# Editing a minibinder against an HNH endonuclease

A tryptophan sits in a loop near the start of this Xenorhabdus HNH endonuclease sequence, offering a broad ring for a helical minibinder to lean on. All structures and binding effects described here were computed, and none was measured.

Target sequence: MTVTIWNWQNEEGTSELECPCGSWKEHWKRFSEEDWPQQCAVYECNSPPEVGAHIINDDGDRIIVPMCNSCNGRGAGDFRFSLKDMRNPVSSEASDLCGQD

Starting binder: SLMIRKLREVVEEAREYIEKRLEEGSESEGYLRVIVDMVNYIIDNFSAMDGEARSALKSRAAEIKNSPDPIAERLEALLEILDILEELLRAQ

That tryptophan, target W6, met binder V10, M38 and Y41. The binder's second helix supplied most of the other contacts, including those with target D78, R80 and S82. Each mutant was built on the current lead, meaning the best design up to that point.

1. V10A shortened a first-helix valine resting on target W6, and S28P replaced a loop serine hydrogen-bonded to target D78. Carrying both, the binder was predicted to be severely impaired relative to the starting design. It had no reliable placement on the target. Lost packing, a lost hydroxyl or proline's rigidity could each be responsible.

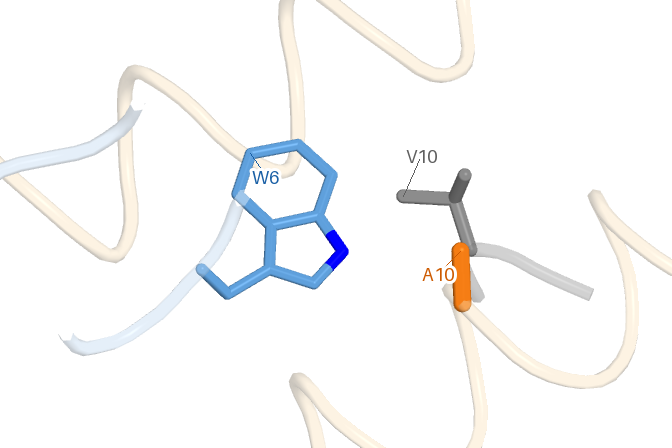
V10A beside target W6, with the old side chain gray, the new one orange and the target residue blue. The close-ups each come from a single predicted structure, whose polar contacts are dashed; the text follows the consensus of the predictions, so the two can differ.

2. Y31F and D37L changed the second helix, where Y31 hydrogen-bonded to target D58 and R80, and D37 lay against target Y43 and bonded to S82. With these edits on the binder, predicted binding was far below the current lead's. No trustworthy pose emerged. Both edits removed hydrogen-bonding groups, which this polar surface may need.

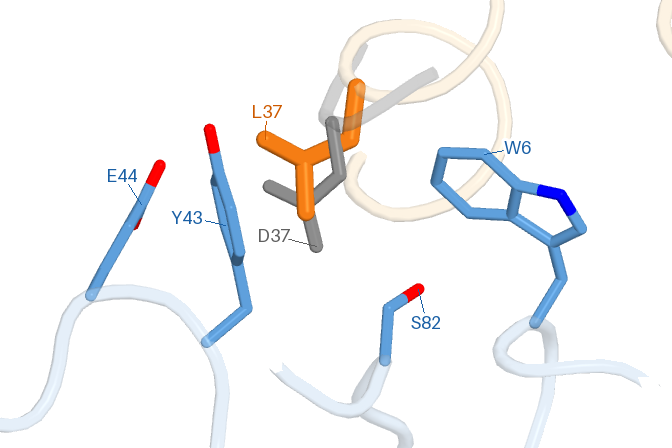
D37L with target W6, Y43, E44 and S82.

3. E29Q altered a residue whose backbone bonded to target D78, while Y31S removed the ring lying on target R80. When the pair was tried, modelled binding dropped steeply, leaving the binder's position uncertain. A backbone bond can survive a side-chain swap, so serine's short reach is the likelier problem.

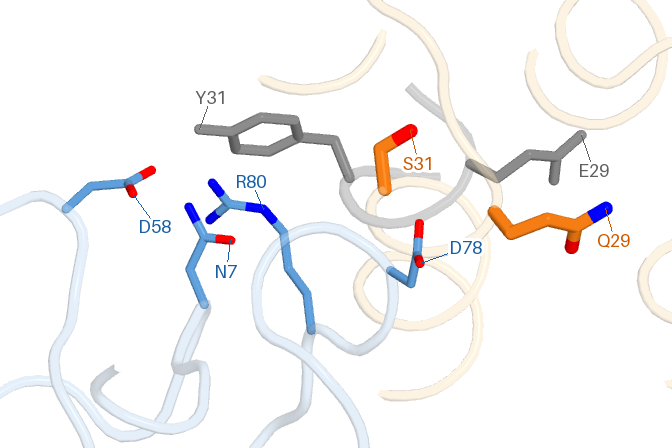
Y31S and E29Q with target N7, D58, D78 and R80.

4. G25R changed a loop glycine with no lasting target contact. R33N replaced a second-helix arginine that bonded to the backbone of target R80 and sat near the likewise positive target R74. This mutant behaved as an improved binder in the prediction and became the current lead. N33 kept the backbone bond, while R25 found no stable partner. Binder D37 gained a bond to the backbone of target S82 and no longer sat close to target E44. That adjustment may have helped, but neither edit can be credited alone.

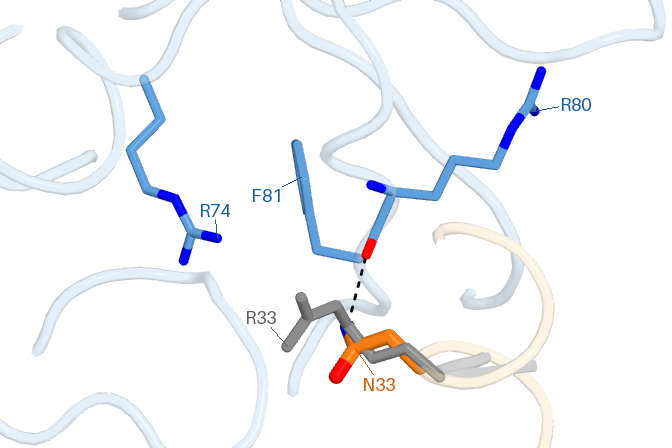
R33N with target R74, R80 and F81.

5. Y31Q replaced the tyrosine linking target D58 and R80, and K58R changed a third-helix lysine that grazed target E44. Carrying these, the binder was expected to bind less well than the current lead. Q31 only brushed target R80, and R58 only brushed target Y43. Binder S28 and E29 also lost their bonds to target D78, suggesting that the tyrosine helps seat its neighbours.

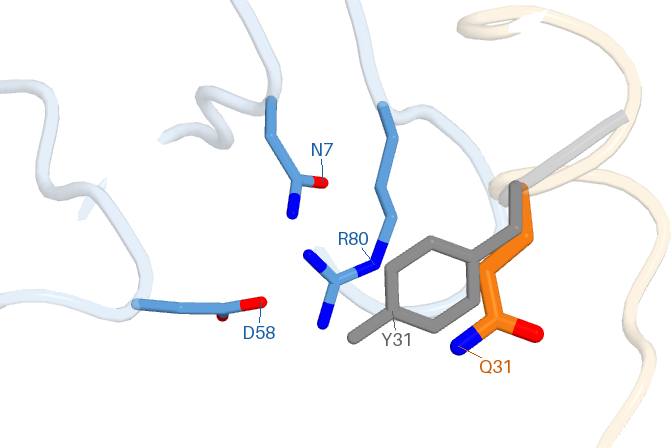
Y31Q with target N7, D58 and R80.

6. V34E and M38K put charges into the second helix, where V34 nestled against target N7 and R80, and M38 against target W6. With both on the binder, computed binding fell far below the current lead's. Yet E34 made hydrogen bonds to target N7, R80, F81 and S82, and K38 made one to N7. The cost of stripping water from charged groups may have outweighed these gains, and binder S28 and E29 again let go of target D78.

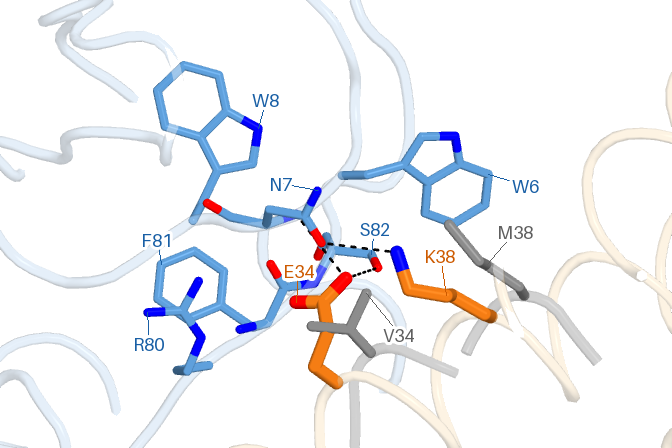
V34E and M38K with target W6, N7, R80, F81 and S82.

7. N33D made an acid of the asparagine bonded to target R80's backbone, and D37E lengthened the aspartate at target Y43 and S82. Tried together, they sent predicted binding sharply down. E37 kept its bonds to S82, but D33 scarcely reached R80, perhaps because aspartate's side chain cannot donate a hydrogen bond. Further along the helix, binder N40 and Y41 lost contacts with target E44 and Y43, respectively.

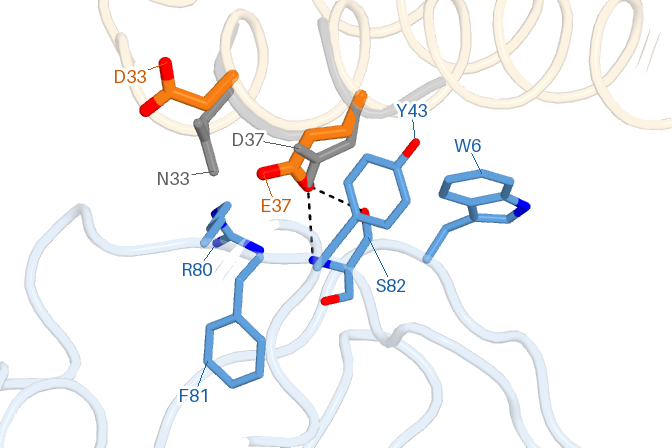
D37E and N33D with target Y43, R80, F81 and S82.

8. Y17A removed a first-helix ring resting on target N7, and G30K added a long side chain where the binder's backbone bonded to target D78. The mutant behaved as a badly compromised binder in the model, with no dependable pose. Lysine may have crowded a close approach, or the missing ring may have mattered.

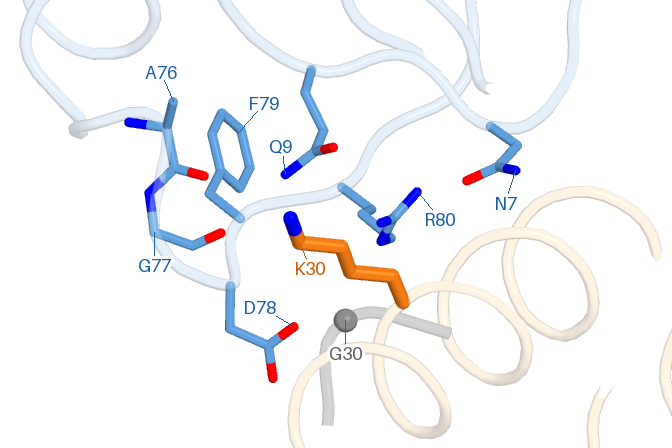
G30K, laid onto the earlier design's pose, with target N7, G77, D78, F79 and R80.

9. Y31A cut back the tyrosine bonded to target D58 and R80. D44L replaced a second-helix aspartate that bonded to target Y43 and sat near the negative target E44. Carrying the pair, the binder was predicted to be much weaker than the current lead and could not be placed reliably. Any relief from charge repulsion apparently failed to repay the lost contacts.

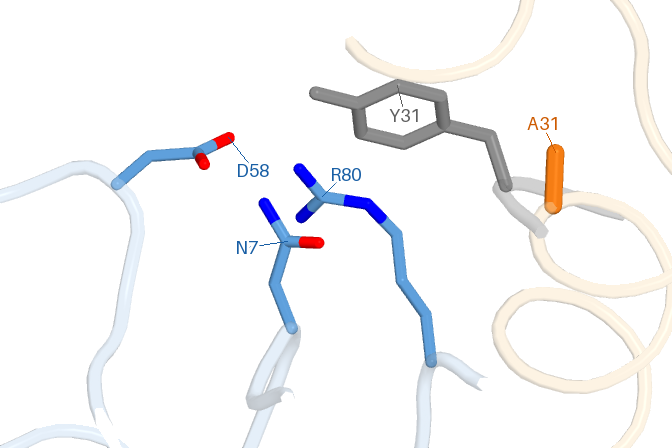
Y31A with target N7, D58 and R80.

10. D37H swapped the aspartate holding target S82 for a ring, and Y41F took the hydroxyl from a second-helix tyrosine lying across target I5, W6 and Y43. With these on the binder, modelled binding was down heavily against the current lead. No convincing complex formed. Since phenylalanine preserves the aromatic ring, a poor fit for histidine seems the more plausible cause.

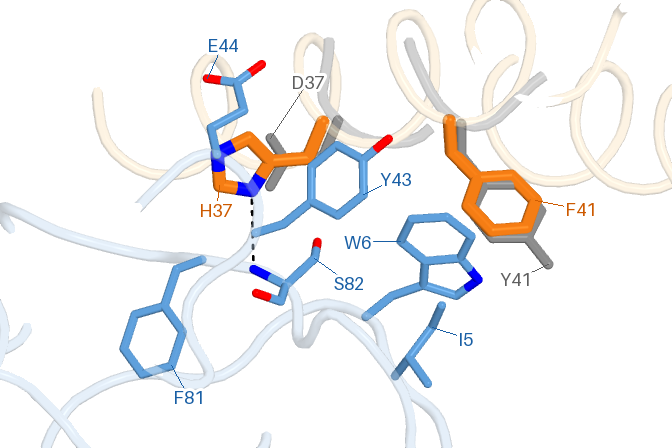
D37H and Y41F with target I5, W6, Y43 and S82.

11. D37W and D44F put aromatics in place of two aspartates, bonded to target S82 and Y43 respectively. When they were tried, computed binding plunged and the pose was unresolved. The large rings probably could neither reproduce those hydrogen bonds nor fit the same space.

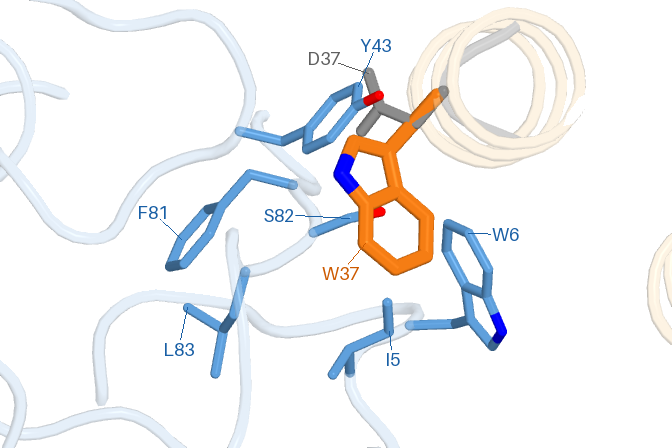
D37W, laid onto the earlier design's pose, with target W6, Y43, F81 and S82.

12. Y31F removed the hydroxyl from the tyrosine bonded to target D58 and R80, while N33Y enlarged the residue bonded to R80's backbone. This mutant behaved as a weaker predicted binder than the current lead. F31 packed against target N7 and R80 without hydrogen bonds, Y33 made no lasting contact, and binder D37 lost its bond to target S82's backbone. Ring packing alone seemed an incomplete substitute.

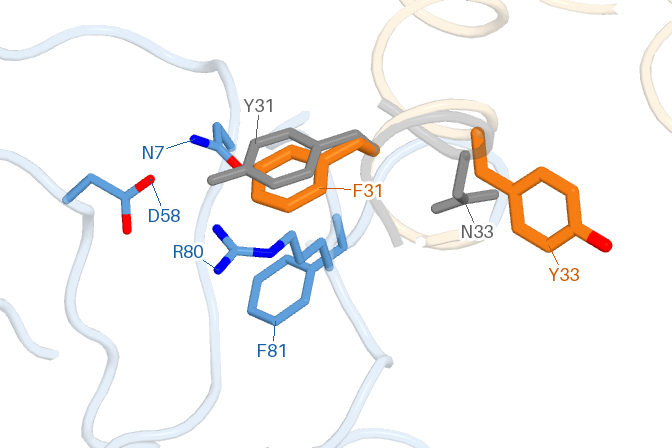
Y31F and N33Y with target N7, D58, R80 and F81.

13. V34I added a carbon to the valine touching target N7 and R80, and K58R revisited the lysine skimming target E44. Carrying both, the binder improved in predicted binding and became the current lead. I34 also reached target F81, and R58 formed a salt bridge with E44, although binder N40 lost its bond to that glutamate. Fuller packing and charge pairing may both have contributed. K58R had made no such bridge alongside Y31Q, so its role appears to depend on context.

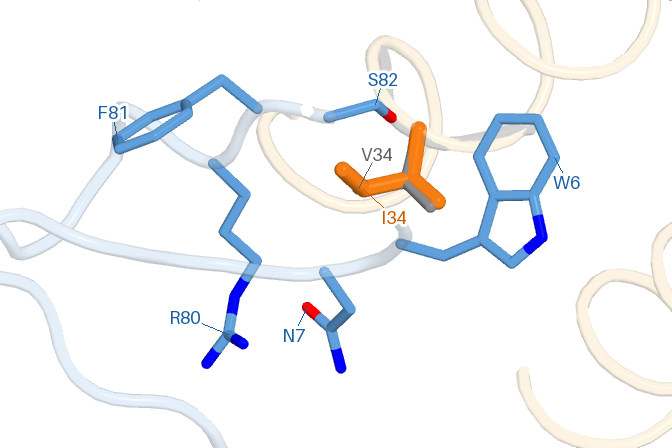
V34I with target W6, N7, R80, F81 and S82.

14. G30W replaced a glycine now lightly touching target D78 and R80, and I34Y replaced the isoleucine set among target N7, R80 and F81. With both rings on the binder, expected binding was far below the current lead's. The model found no credible arrangement, plausibly because this face of the helix runs too close to the target for such bulk.

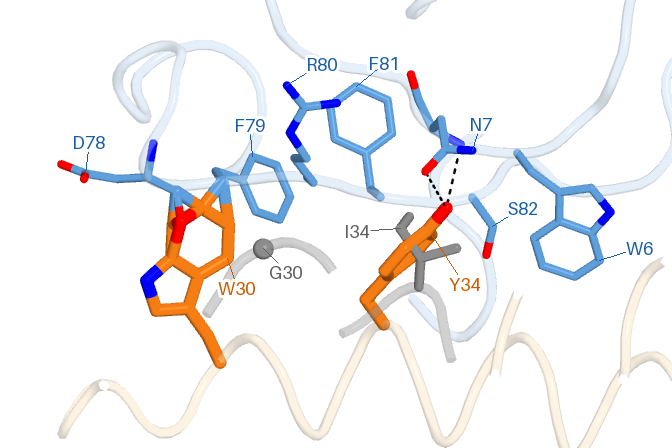
I34Y and G30W with target N7, D78, F79, R80 and F81.

15. E9G changed a first-helix glutamate with no persistent target contact, and N33R restored arginine at the position bonded to target R80's backbone. When the pair was tried, modelled binding rose, and this mutant became the current lead. R33 bonded to the backbones of target D78 and R80 despite nearby target R74, while G9 stayed out of contact. Target D85 gained a salt bridge with binder K6, plus packing and a hydrogen bond from binder Y41. These additions may explain the gain, and they caution against reading the earlier R33N result as simple relief of repulsion.

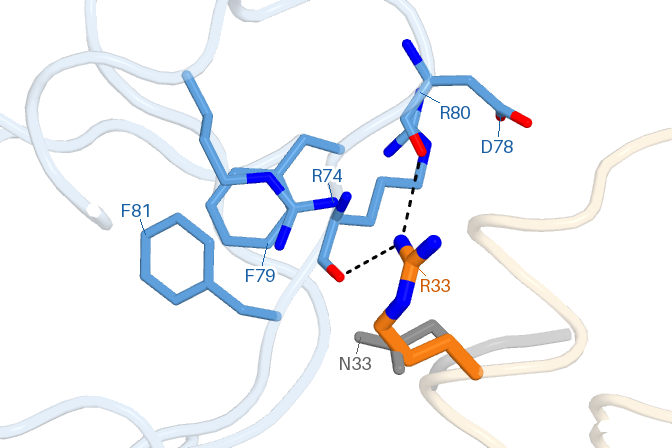
N33R with target R74, D78, F79, R80 and F81.

16. V10A trimmed the valine on target W6, and R33Q replaced the arginine holding the backbones of target D78 and R80. The mutant behaved as a much poorer predicted binder than the current lead, with no well-defined pose. Both mutants containing V10A fared badly, hinting that packing on W6 matters, though each carried another edit.

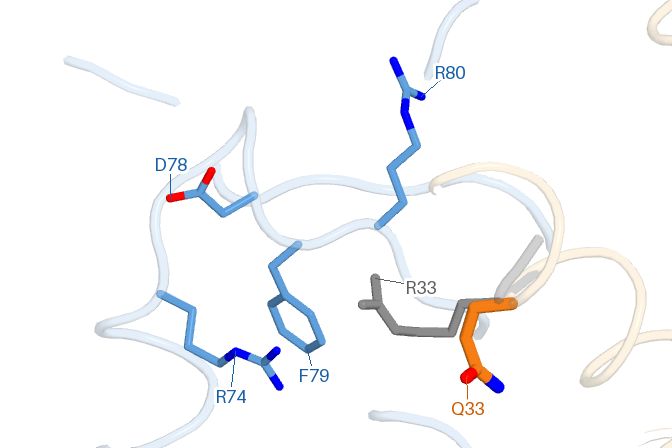
R33Q with target R74, D78, F79 and R80.

17. D37E extended the aspartate at target Y43 and S82, and M38L put a branched side chain where methionine lay on target W6. Carrying these, the binder was computed to be greatly impaired relative to the current lead, and its placement was uncertain. Both edits broadly preserve chemistry, so length and shape probably count here too.

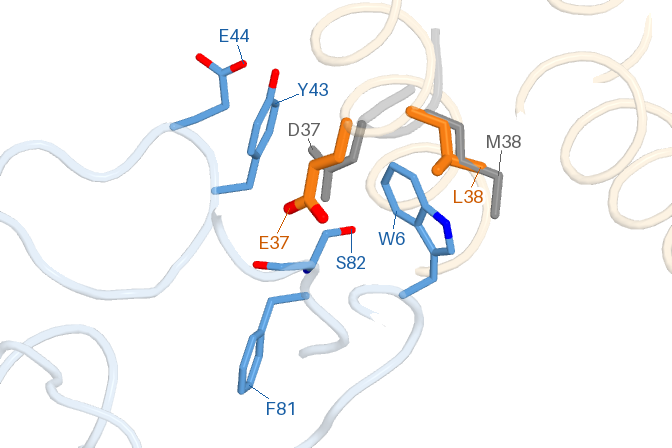
D37E and M38L, laid onto the earlier design's pose, with target W6, Y43, E44, F81 and S82.

The best design was mutant 15, predicted to bind far better than the start. It carried E9G, G25R, V34I and K58R, with position 33 back at its original arginine.

Final binder: SLMIRKLRGVVEEAREYIEKRLEERSESEGYLRIIVDMVNYIIDNFSAMDGEARSALRSRAAEIKNSPDPIAERLEALLEILDILEELLRAQ

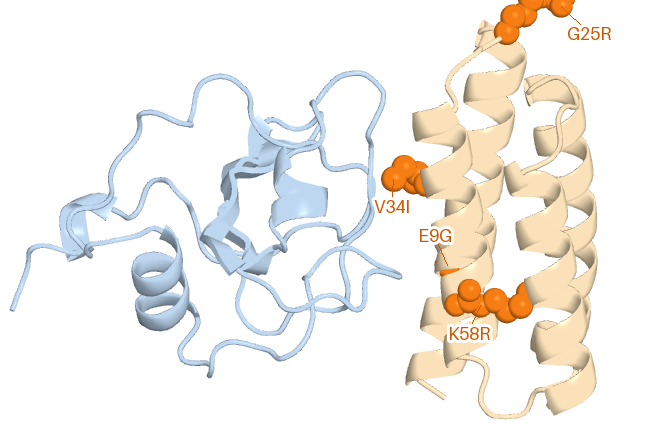
The whole final complex, with the target pale blue, the binder pale orange and side chains that differ from the start as orange spheres.

Because the edits came in pairs, this target's preferences at single positions are inferences. The predictions favor a helix fitted closely against its loops, with tyrosine at binder position 31 to link target D58 and R80, and aspartate at 37 to meet target Y43 and S82. Every mutant replacing either lost ground. Position 33 suits a side chain that hydrogen-bonds to target R80's backbone, as arginine and asparagine both did.

The predictions also favor a modest hydrophobic side chain at binder position 34, where isoleucine reached target F81, and keeping binder V10, M38 and Y41 around target W6. Binder S28 and the backbone at E29 and G30 hold target D78, while positive side chains at binder positions 6 and 58 can pair with target D85 and E44. The changes to avoid, by the same predictions, are large side chains at 30, rings at 34 or 37, charges at 34 and 38 together, and any trade of the central hydrogen bonds for hydrophobic surface.